# Designing a nanobody against a CadC family transcriptional regulator

The target is a CadC family transcriptional regulator, possibly just one domain of it.

Target sequence: MTKIISLKNCSEESIVKVKKYEEMDCGILAILNKHPTPIWDIWLKYRDEVKGIEVIDRRMQSLRKKGLVANIAGKGWVRV

Starting nanobody, numbered sequentially along the chain: EVQLVESGGGLVQAGGSLRLSCVASGIDVSRDVMAWYRQPPGNERDWVATIHREETNYADSVKGRFTVSRDNAKNTLYLQMNSLEPEDTATYYCWDGNYQIWGQGTLVTVSS

In silico complex, binder last:
């Protein structure tokens, strides 16, 4: 597991949401490798858990900001 | 060069309709994950609709009123907006999820 997000001083609803995305981020990282994975394929694994692909896009941006993934334009996401 | 250019925005009265266009260059709208987003004045950008091949998804706030579609021969993505409400006032952006790029946006203003 990469970095654990602190849950101090969070509301009960915020704690559940943070934990959900922490688990999703770990699962996404476990899927990714050196070969580009299109965002659609990532979304397909989570489509029953999220309302839309924009949730997956937000997680990918968060992981990219942390330096854990990179986007290969036109092909998809790789694990750094 | 990969580029997305939106058009078709404007001023419309509540209850009216508009169709937005997004002309793509350097990408294949028939293959890529494409979406529409909007940014209301003074607010964050919100997801509106996604299209990938034969599958479409919509935000609850627009479901039944907006339709995303494409014309593969023209490499163009569309957003048909019906029964417009003042709350739909926003700058509308086209997005390609494979290239991670945005258009410059087209402003839609819905007056009461």
């Amino acid at each position: 597991m990469t970095k654990i997000i602190s849950l101090k001083n969070c509301s009960e609803e915020s704690i559940v949401k943070v934990k959900k995305y922490e688990e999703m981020d770990c699962g996404i990282l476990a899927i990714l490798n050196k070969h580009p994975t299109p965002i659609w394929d990532i979304w397909l694994k989570y489509r029953d858990e999220v309302k839309g692909i924009e949730v997956i896009d937000r997680r990918m941006q968060s992981l990219r900001k942390k330096g854990l993934v990179a986007n290969i334009a036109g092909k998809g996401w790789v694990r750094v | 060069e990969v580029q997305l250019v939106e058009s078709g925005g404007g001023l419309v009265q509540a209850g009216g309709s508009l169709r937005l266009s997004c002309v793509a260059s350097g990408i294949d709208v028939s293959r890529d994950v494409m979406a529409w987003y909007r940014q209301p004045p003074g607010n964050e950008r919100d997801w509106v609709a996604t299209i990938h091949r034969e599958e479409t998804n919509y935000a609850d706030s627009v479901k039944g009123r907006f339709t995303v579609s494409r014309d593969n021969a023209k490499n163009t993505l569309y957003l048909q907006m019906n029964s417009l409400e003042p709350e739909d006032t926003a700058t509308y952006y086209c997005w390609d999820g494979n290239y991670q790029i945005w258009g410059q946006g087209t402003l839609v203003t819905v007056s009461s």

All structures here are modeled, and every binding outcome is a prediction from those models, not a measurement.

## 1. Y99L

Grafting Y99L onto the starting design greatly loosens its predicted grip on the target. The binder's Tyr99, in CDR3, rests against the target's loop residues Ala73 and Gly74. With leucine, the model finds no reliable docking arrangement. A flat ring probably covers this stretch of exposed backbone better than a branched side chain does.

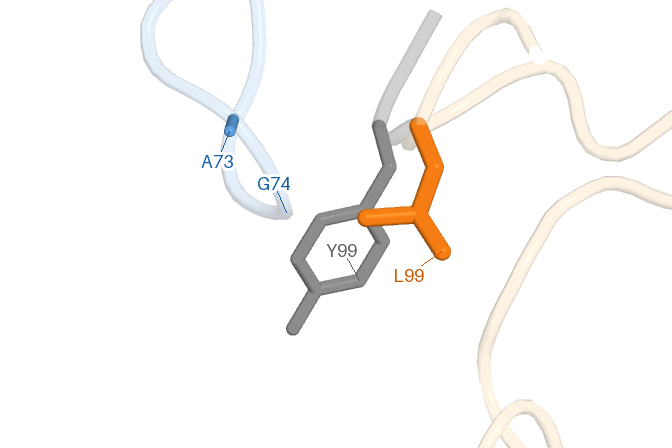
Y99L beside target Ala73 and Gly74, with the old side chain gray, the new one orange and target residues blue. The close-ups each come from a single predicted structure, whose polar contacts are dashed; the description keeps to bonds found in a majority of the models.

## 2. W95M

In the W95M variant, predicted recognition of the target is far poorer than in the current lead, still the starting design. Trp95, at the base of CDR3, lies against target Asp57, and methionine leaves the complex without a dependable pose. The rigid indole may also support the loop in a way a flexible chain cannot.

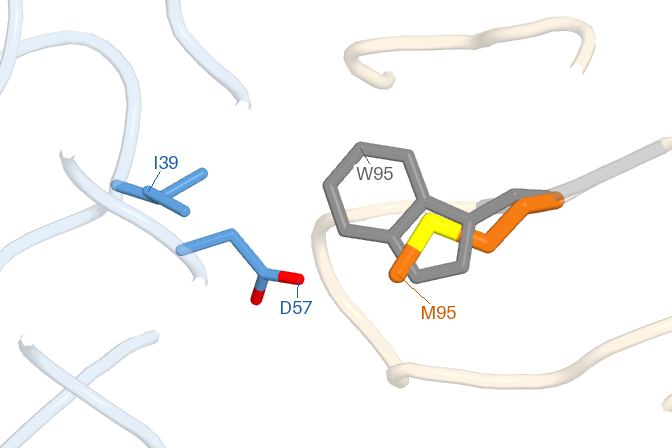
W95M overlaid on the earlier pose, with target Ile39 and Asp57.

## 3. G97F

Here is the call for G97F: predicted binding is up by a large margin. The binder's Gly97, in CDR3, only grazes target Ile39. Phenylalanine reaches the target's helical residues Ile39, Ile53, Glu54 and Asp57, apparently filling vacant space with a nonpolar ring.

Elsewhere, binder Asn57 gains a hydrogen bond to the backbone of target Lys51, and binder Gln100 gains one to target Asp57, while binder Trp95 loses touch with that aspartate. This variant becomes the current lead.

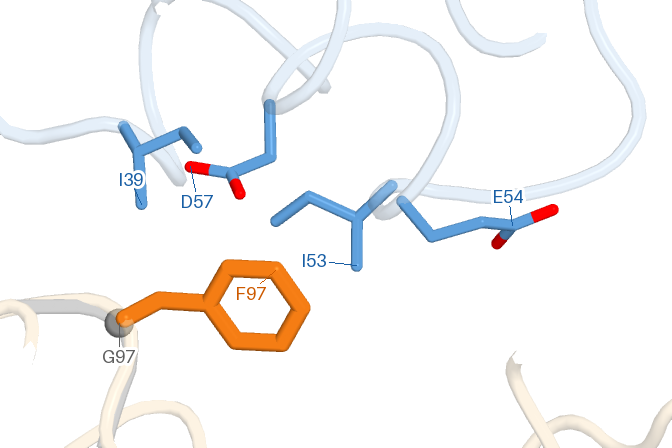
G97F among target Ile39, Ile53, Glu54 and Asp57.

## 4. Y99K

Set against the current lead, the Y99K variant is predicted to be far inferior. Tyr99 no longer covers target Ala73 and Gly74, and no convincing complex emerges. Lysine is long enough, but it is flexible and charged, and likely a poor substitute for a broad ring.

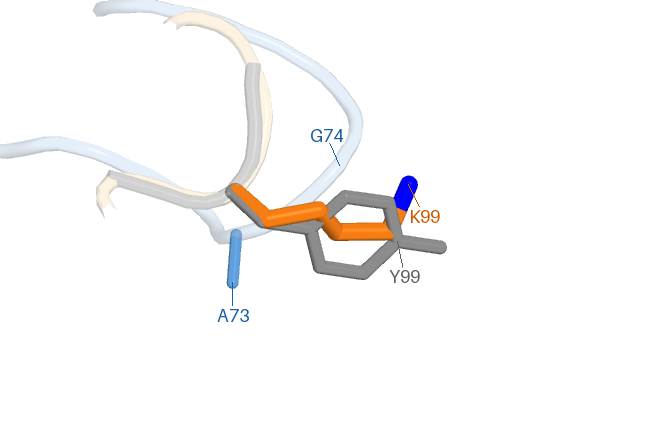
Y99K overlaid on the earlier pose, with target Ala73 and Gly74.

## 5. Y99S

Predicted affinity after Y99S stands far below that of the current lead. Serine keeps a hydroxyl but loses the ring that meets target Ala73 and Gly74, and the docking becomes uncertain. Together with leucine and lysine, this suggests that tyrosine's shape matters here.

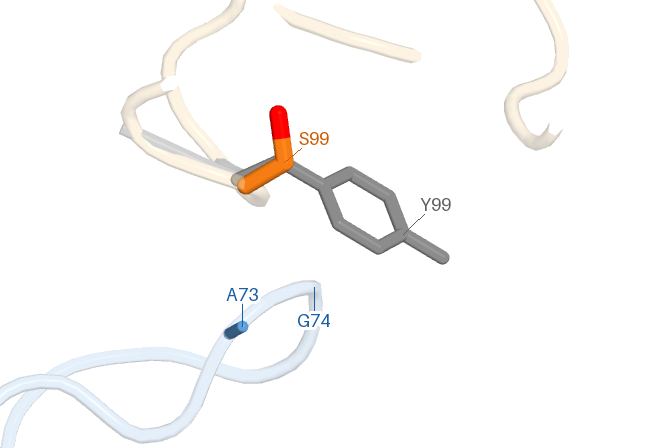
Y99S overlaid on the earlier pose, with target Ala73 and Gly74.

## 6. H52Y

According to the prediction, H52Y makes the binder much worse at holding the target. The binder's His52, in CDR2, sits against target Trp40. Tyrosine yields no trustworthy pose, perhaps because its longer side chain does not fit where the compact imidazole does.

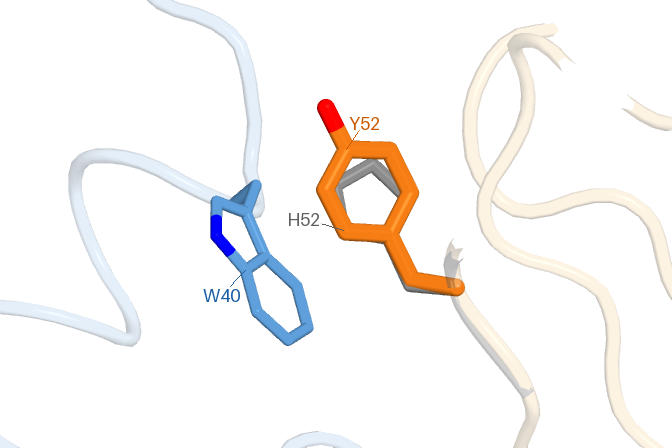
H52Y overlaid on the earlier pose, with target Trp40.

## 7. N98E/Q100F

Grafting N98E/Q100F onto the current lead sharply loosens its predicted grip. In CDR3, Asn98 packs against target Gly74 and shares a backbone-to-backbone hydrogen bond with it. Gln100 hydrogen-bonds to target Asp57 and Gln61 while lying against target Asn71 and Trp77.

The variant does not dock convincingly. Phenylalanine cannot make glutamine's side-chain hydrogen bonds, and glutamate might disturb the loop, but their effects cannot be separated.

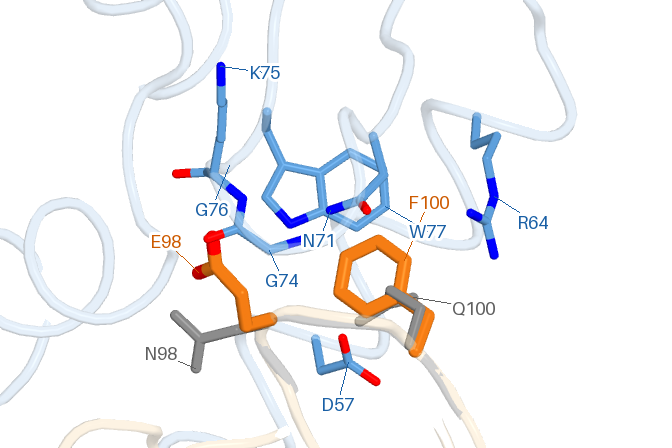
N98E/Q100F overlaid on the earlier pose, with target residues including Asp57, Asn71, Gly74 and Trp77.

## 8. F97I/Q100L

In the F97I/Q100L variant, predicted recognition is far poorer than in the current lead. Isoleucine replaces the ring that meets target Ile39, Ile53, Glu54 and Asp57, and leucine removes the amide that bonds to target Asp57 and Gln61. The model cannot place the binder with confidence, and either change could be responsible.

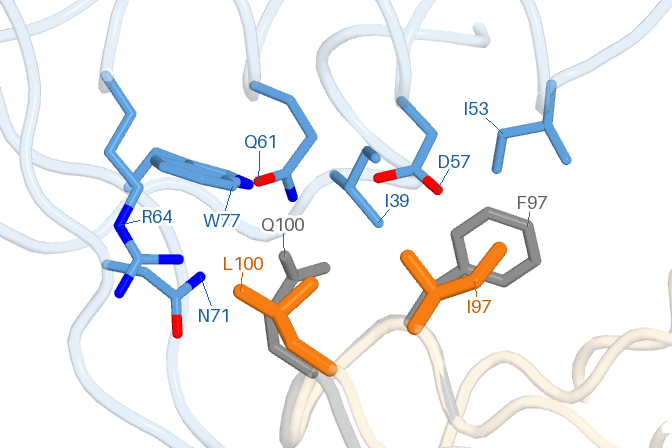
F97I/Q100L with target residues including Ile39, Ile53, Asp57 and Gln61.

## 9. H52F

The call for H52F is that predicted binding is down. Phenylalanine still touches target Trp40, as histidine does, but binder Asn57 loses its hydrogen bond to the backbone of target Lys51. The larger, nonpolar ring may shift CDR2, so keeping the local contact is not enough.

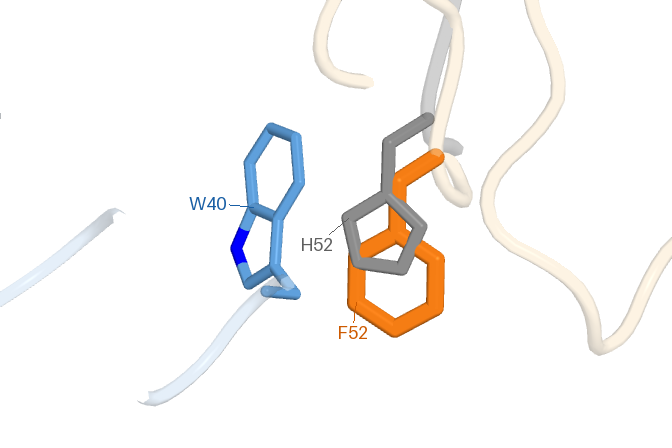
H52F beside target Trp40.

## 10. H52Y/Q100K

Compared with the current lead, H52Y/Q100K has far inferior predicted binding. The binder gives up His52 against target Trp40 and Gln100's bonds to target Asp57 and Gln61, and no reliable pose remains. H52Y is already very damaging alone, so all we learn about lysine is that it does not rescue it.

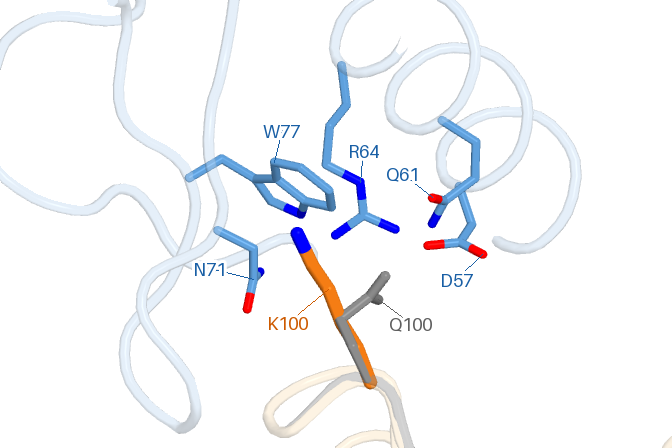
The Q100K substitution overlaid on the earlier pose, with target Asp57, Gln61, Arg64, Asn71 and Trp77.

## 11. E55M

Predicted affinity after E55M falls far below that of the current lead. The binder's Glu55, in CDR2, rests on target Trp40, and in the starting design it also forms a salt bridge with target Arg47. Methionine removes the charge and gives no credible complex. It could in principle pack against tryptophan, so the contacts do not explain so large a drop.

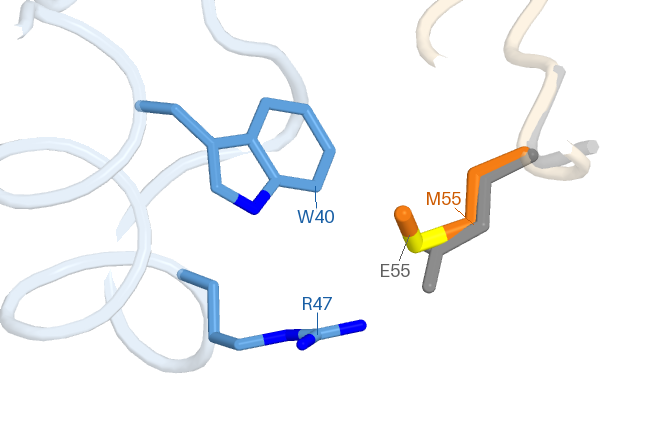
E55M overlaid on the earlier pose, with target Trp40 and Arg47.

## 12. F97G/Q100Y

The prediction is that F97G/Q100Y makes the binder much worse at holding the target. Glycine undoes the earlier gain in packing around target Ile39, while tyrosine puts a bulky ring where Gln100 bonds to target Asp57 and Gln61. The docking is unresolved, and tyrosine's share of the loss is unknown.

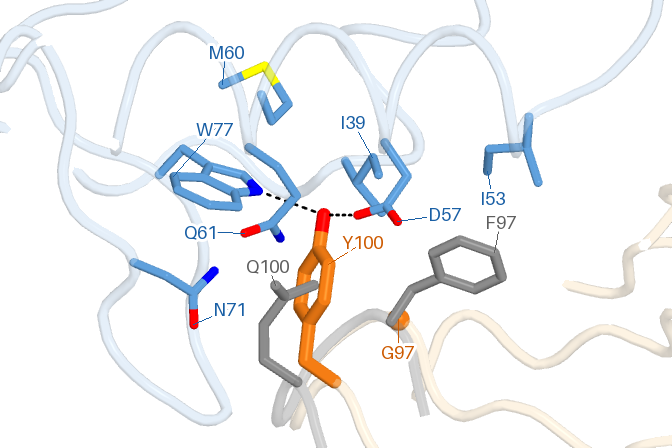
F97G/Q100Y with target residues including Ile39, Ile53, Asp57, Gln61 and Trp77.

## 13. N98G/Y99R

Grafting N98G/Y99R onto the current lead greatly weakens its modeled grip. Both binder positions meet the target loop at Gly74, and the variant has no well-defined pose. Glycine could keep the backbone hydrogen bond but may loosen CDR3, while arginine removes the tyrosine ring. The loss matches the other position 99 results, though neither substitution is isolated.

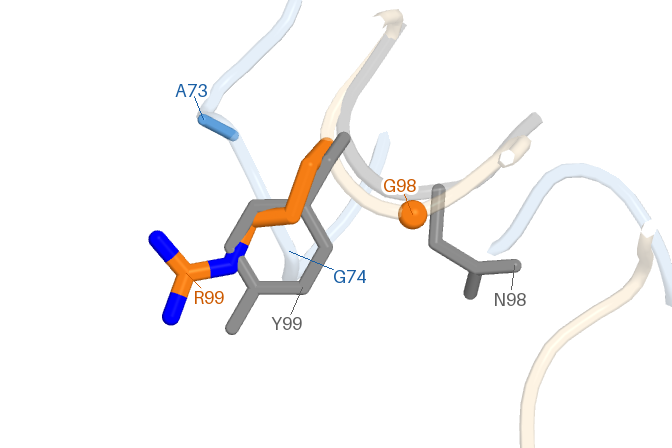
N98G/Y99R overlaid on the earlier pose, with target Ala73 and Gly74.

## 14. H52W

In the H52W variant, predicted recognition is far poorer than in the current lead. Replacing the histidine against target Trp40 with an indole leaves no dependable complex. Phenylalanine costs less than tyrosine or tryptophan, which fits the idea of limited room here.

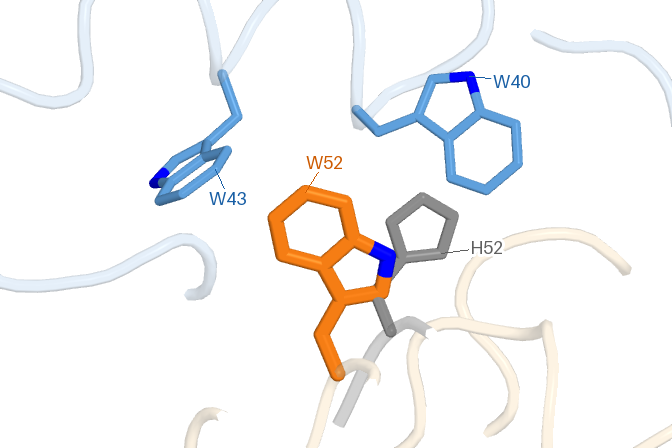
H52W near target Trp40 and Trp43.

## 15. N57Q

For N57Q, the call is that predicted binding is up. The binder's Asn57, in CDR2, hydrogen-bonds to the backbone of target Lys51, whereas glutamine bonds to the backbone of target Ile53. The extra methylene presumably lets the same amide reach a better-placed partner. The current lead is now G97F/N57Q.

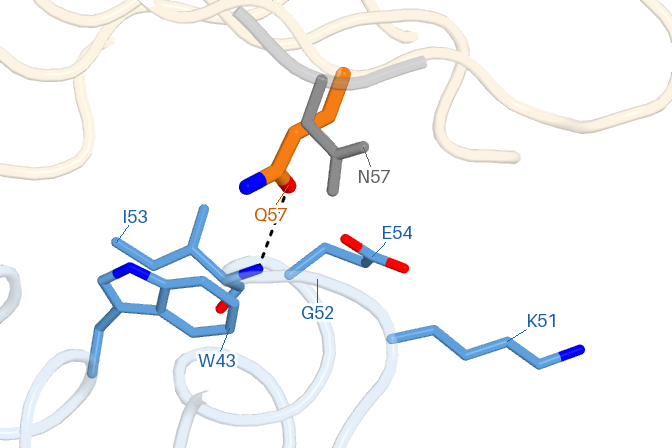
N57Q with target Trp43, Lys51, Gly52, Ile53 and Glu54.

## 16. E55P

Set against the current lead, E55P is predicted to bind less well. Unlike Glu55, proline makes no lasting contact with the target. The binder's neighboring Glu54 takes over the packing on target Trp40 and forms a salt bridge with target Arg47, but binder Val33 loses its contact with Trp40. Proline seems to reshape the loop at a net cost.

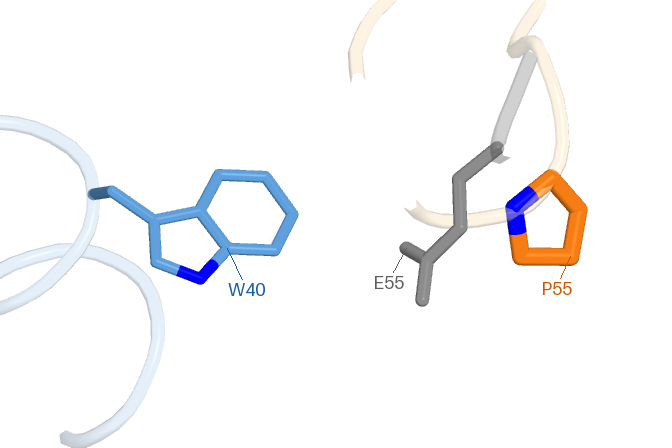
E55P near target Trp40.

## 17. Q100A

Predicted affinity after Q100A stands far below that of the current lead. In the lead, Gln100 hydrogen-bonds to target Asp57, Gln61 and Arg64 and packs against target Asn71 and Trp77. Alanine keeps none of this. Since nothing else is substituted, the loss traces to the glutamine, whose amide can both donate and accept hydrogen bonds in this polar patch.

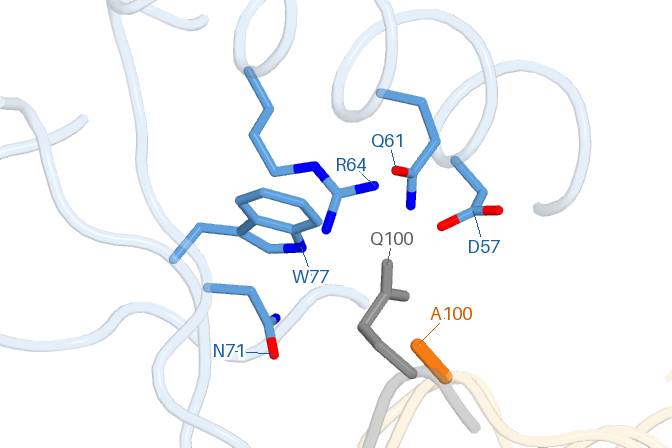
Q100A with target Asp57, Gln61, Arg64, Asn71 and Trp77.

## 18. H52L/Q100V

According to the prediction, H52L/Q100V leaves the binder much worse at holding the target. Leucine keeps the contact with target Trp40 and adds target Ile53, but binder Val33 and Glu55 both lose Trp40. Valine retains only the packing on target Asn71, with none of glutamine's hydrogen bonds. That lost network is a likely cause, though leucine may contribute.

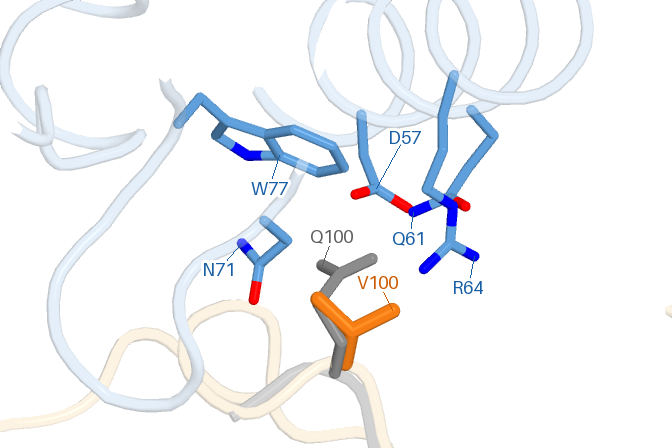
The Q100V substitution with target Asp57, Gln61, Arg64, Asn71 and Trp77.

## 19. R53G/E55L

Grafting R53G/E55L onto the current lead improves its predicted grip, and both substitutions are kept. In CDR2, neither Arg53 nor the glycine replacing it makes steady contact with the target. Leu55 packs against target Trp40, as glutamate does, while binder Thr50 and Phe97 lose contact with target Ile53.

The contacts alone do not explain the gain. Leucine may suit the indole, and glycine may let the loop settle differently. Neither is tested alone, and the E55M result argues against hydrophobicity being sufficient.

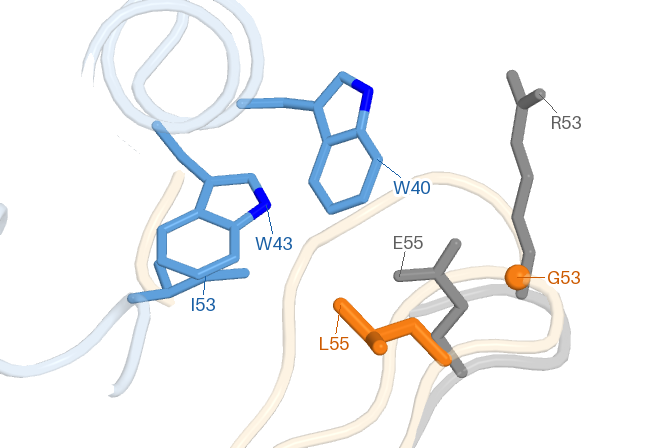
R53G/E55L with target Trp40, Trp43 and Ile53.

## What this target wants from a binder

The best design overall is R53G/E55L/N57Q/G97F, predicted to bind far better than the starting nanobody, with a confidently modeled interface.

Final sequence: EVQLVESGGGLVQAGGSLRLSCVASGIDVSRDVMAWYRQPPGNERDWVATIHGELTQYADSVKGRFTVSRDNAKNTLYLQMNSLEPEDTATYYCWDFNYQIWGQGTLVTVSS

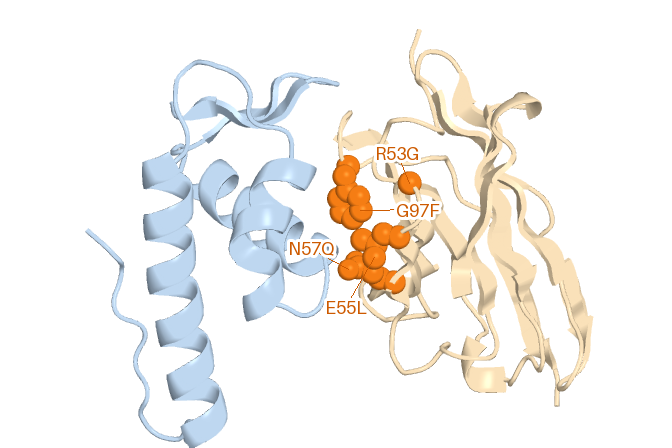
The final complex, with the target pale blue, the binder pale orange and side chains that differ from the start as orange spheres.

In CDR3, the predictions favor a phenylalanine ring at 97 against target Ile39, Glu54 and Asp57, tyrosine at 99 over target Ala73 and Gly74, and glutamine at 100 to bond with target Asp57, Gln61 and Arg64. Asn98 supplies the backbone hydrogen bond to target Gly74, though its side chain is never tested alone. Trp95 looks worth keeping, judging from its one replacement in the starting design.

Around target Trp40, they favor the compact His52 and Leu55 paired with Gly53, while Gln57 reaches the backbone of target Ile53. Binder Val33 (on target Trp40 and Ile53) and framework Trp47 (on target Glu54) complete the interface but are never varied.

The predictions argue against larger rings at binder position 52, methionine or proline as lone changes at 55, nonaromatic residues at 99, and giving up the amide at 100.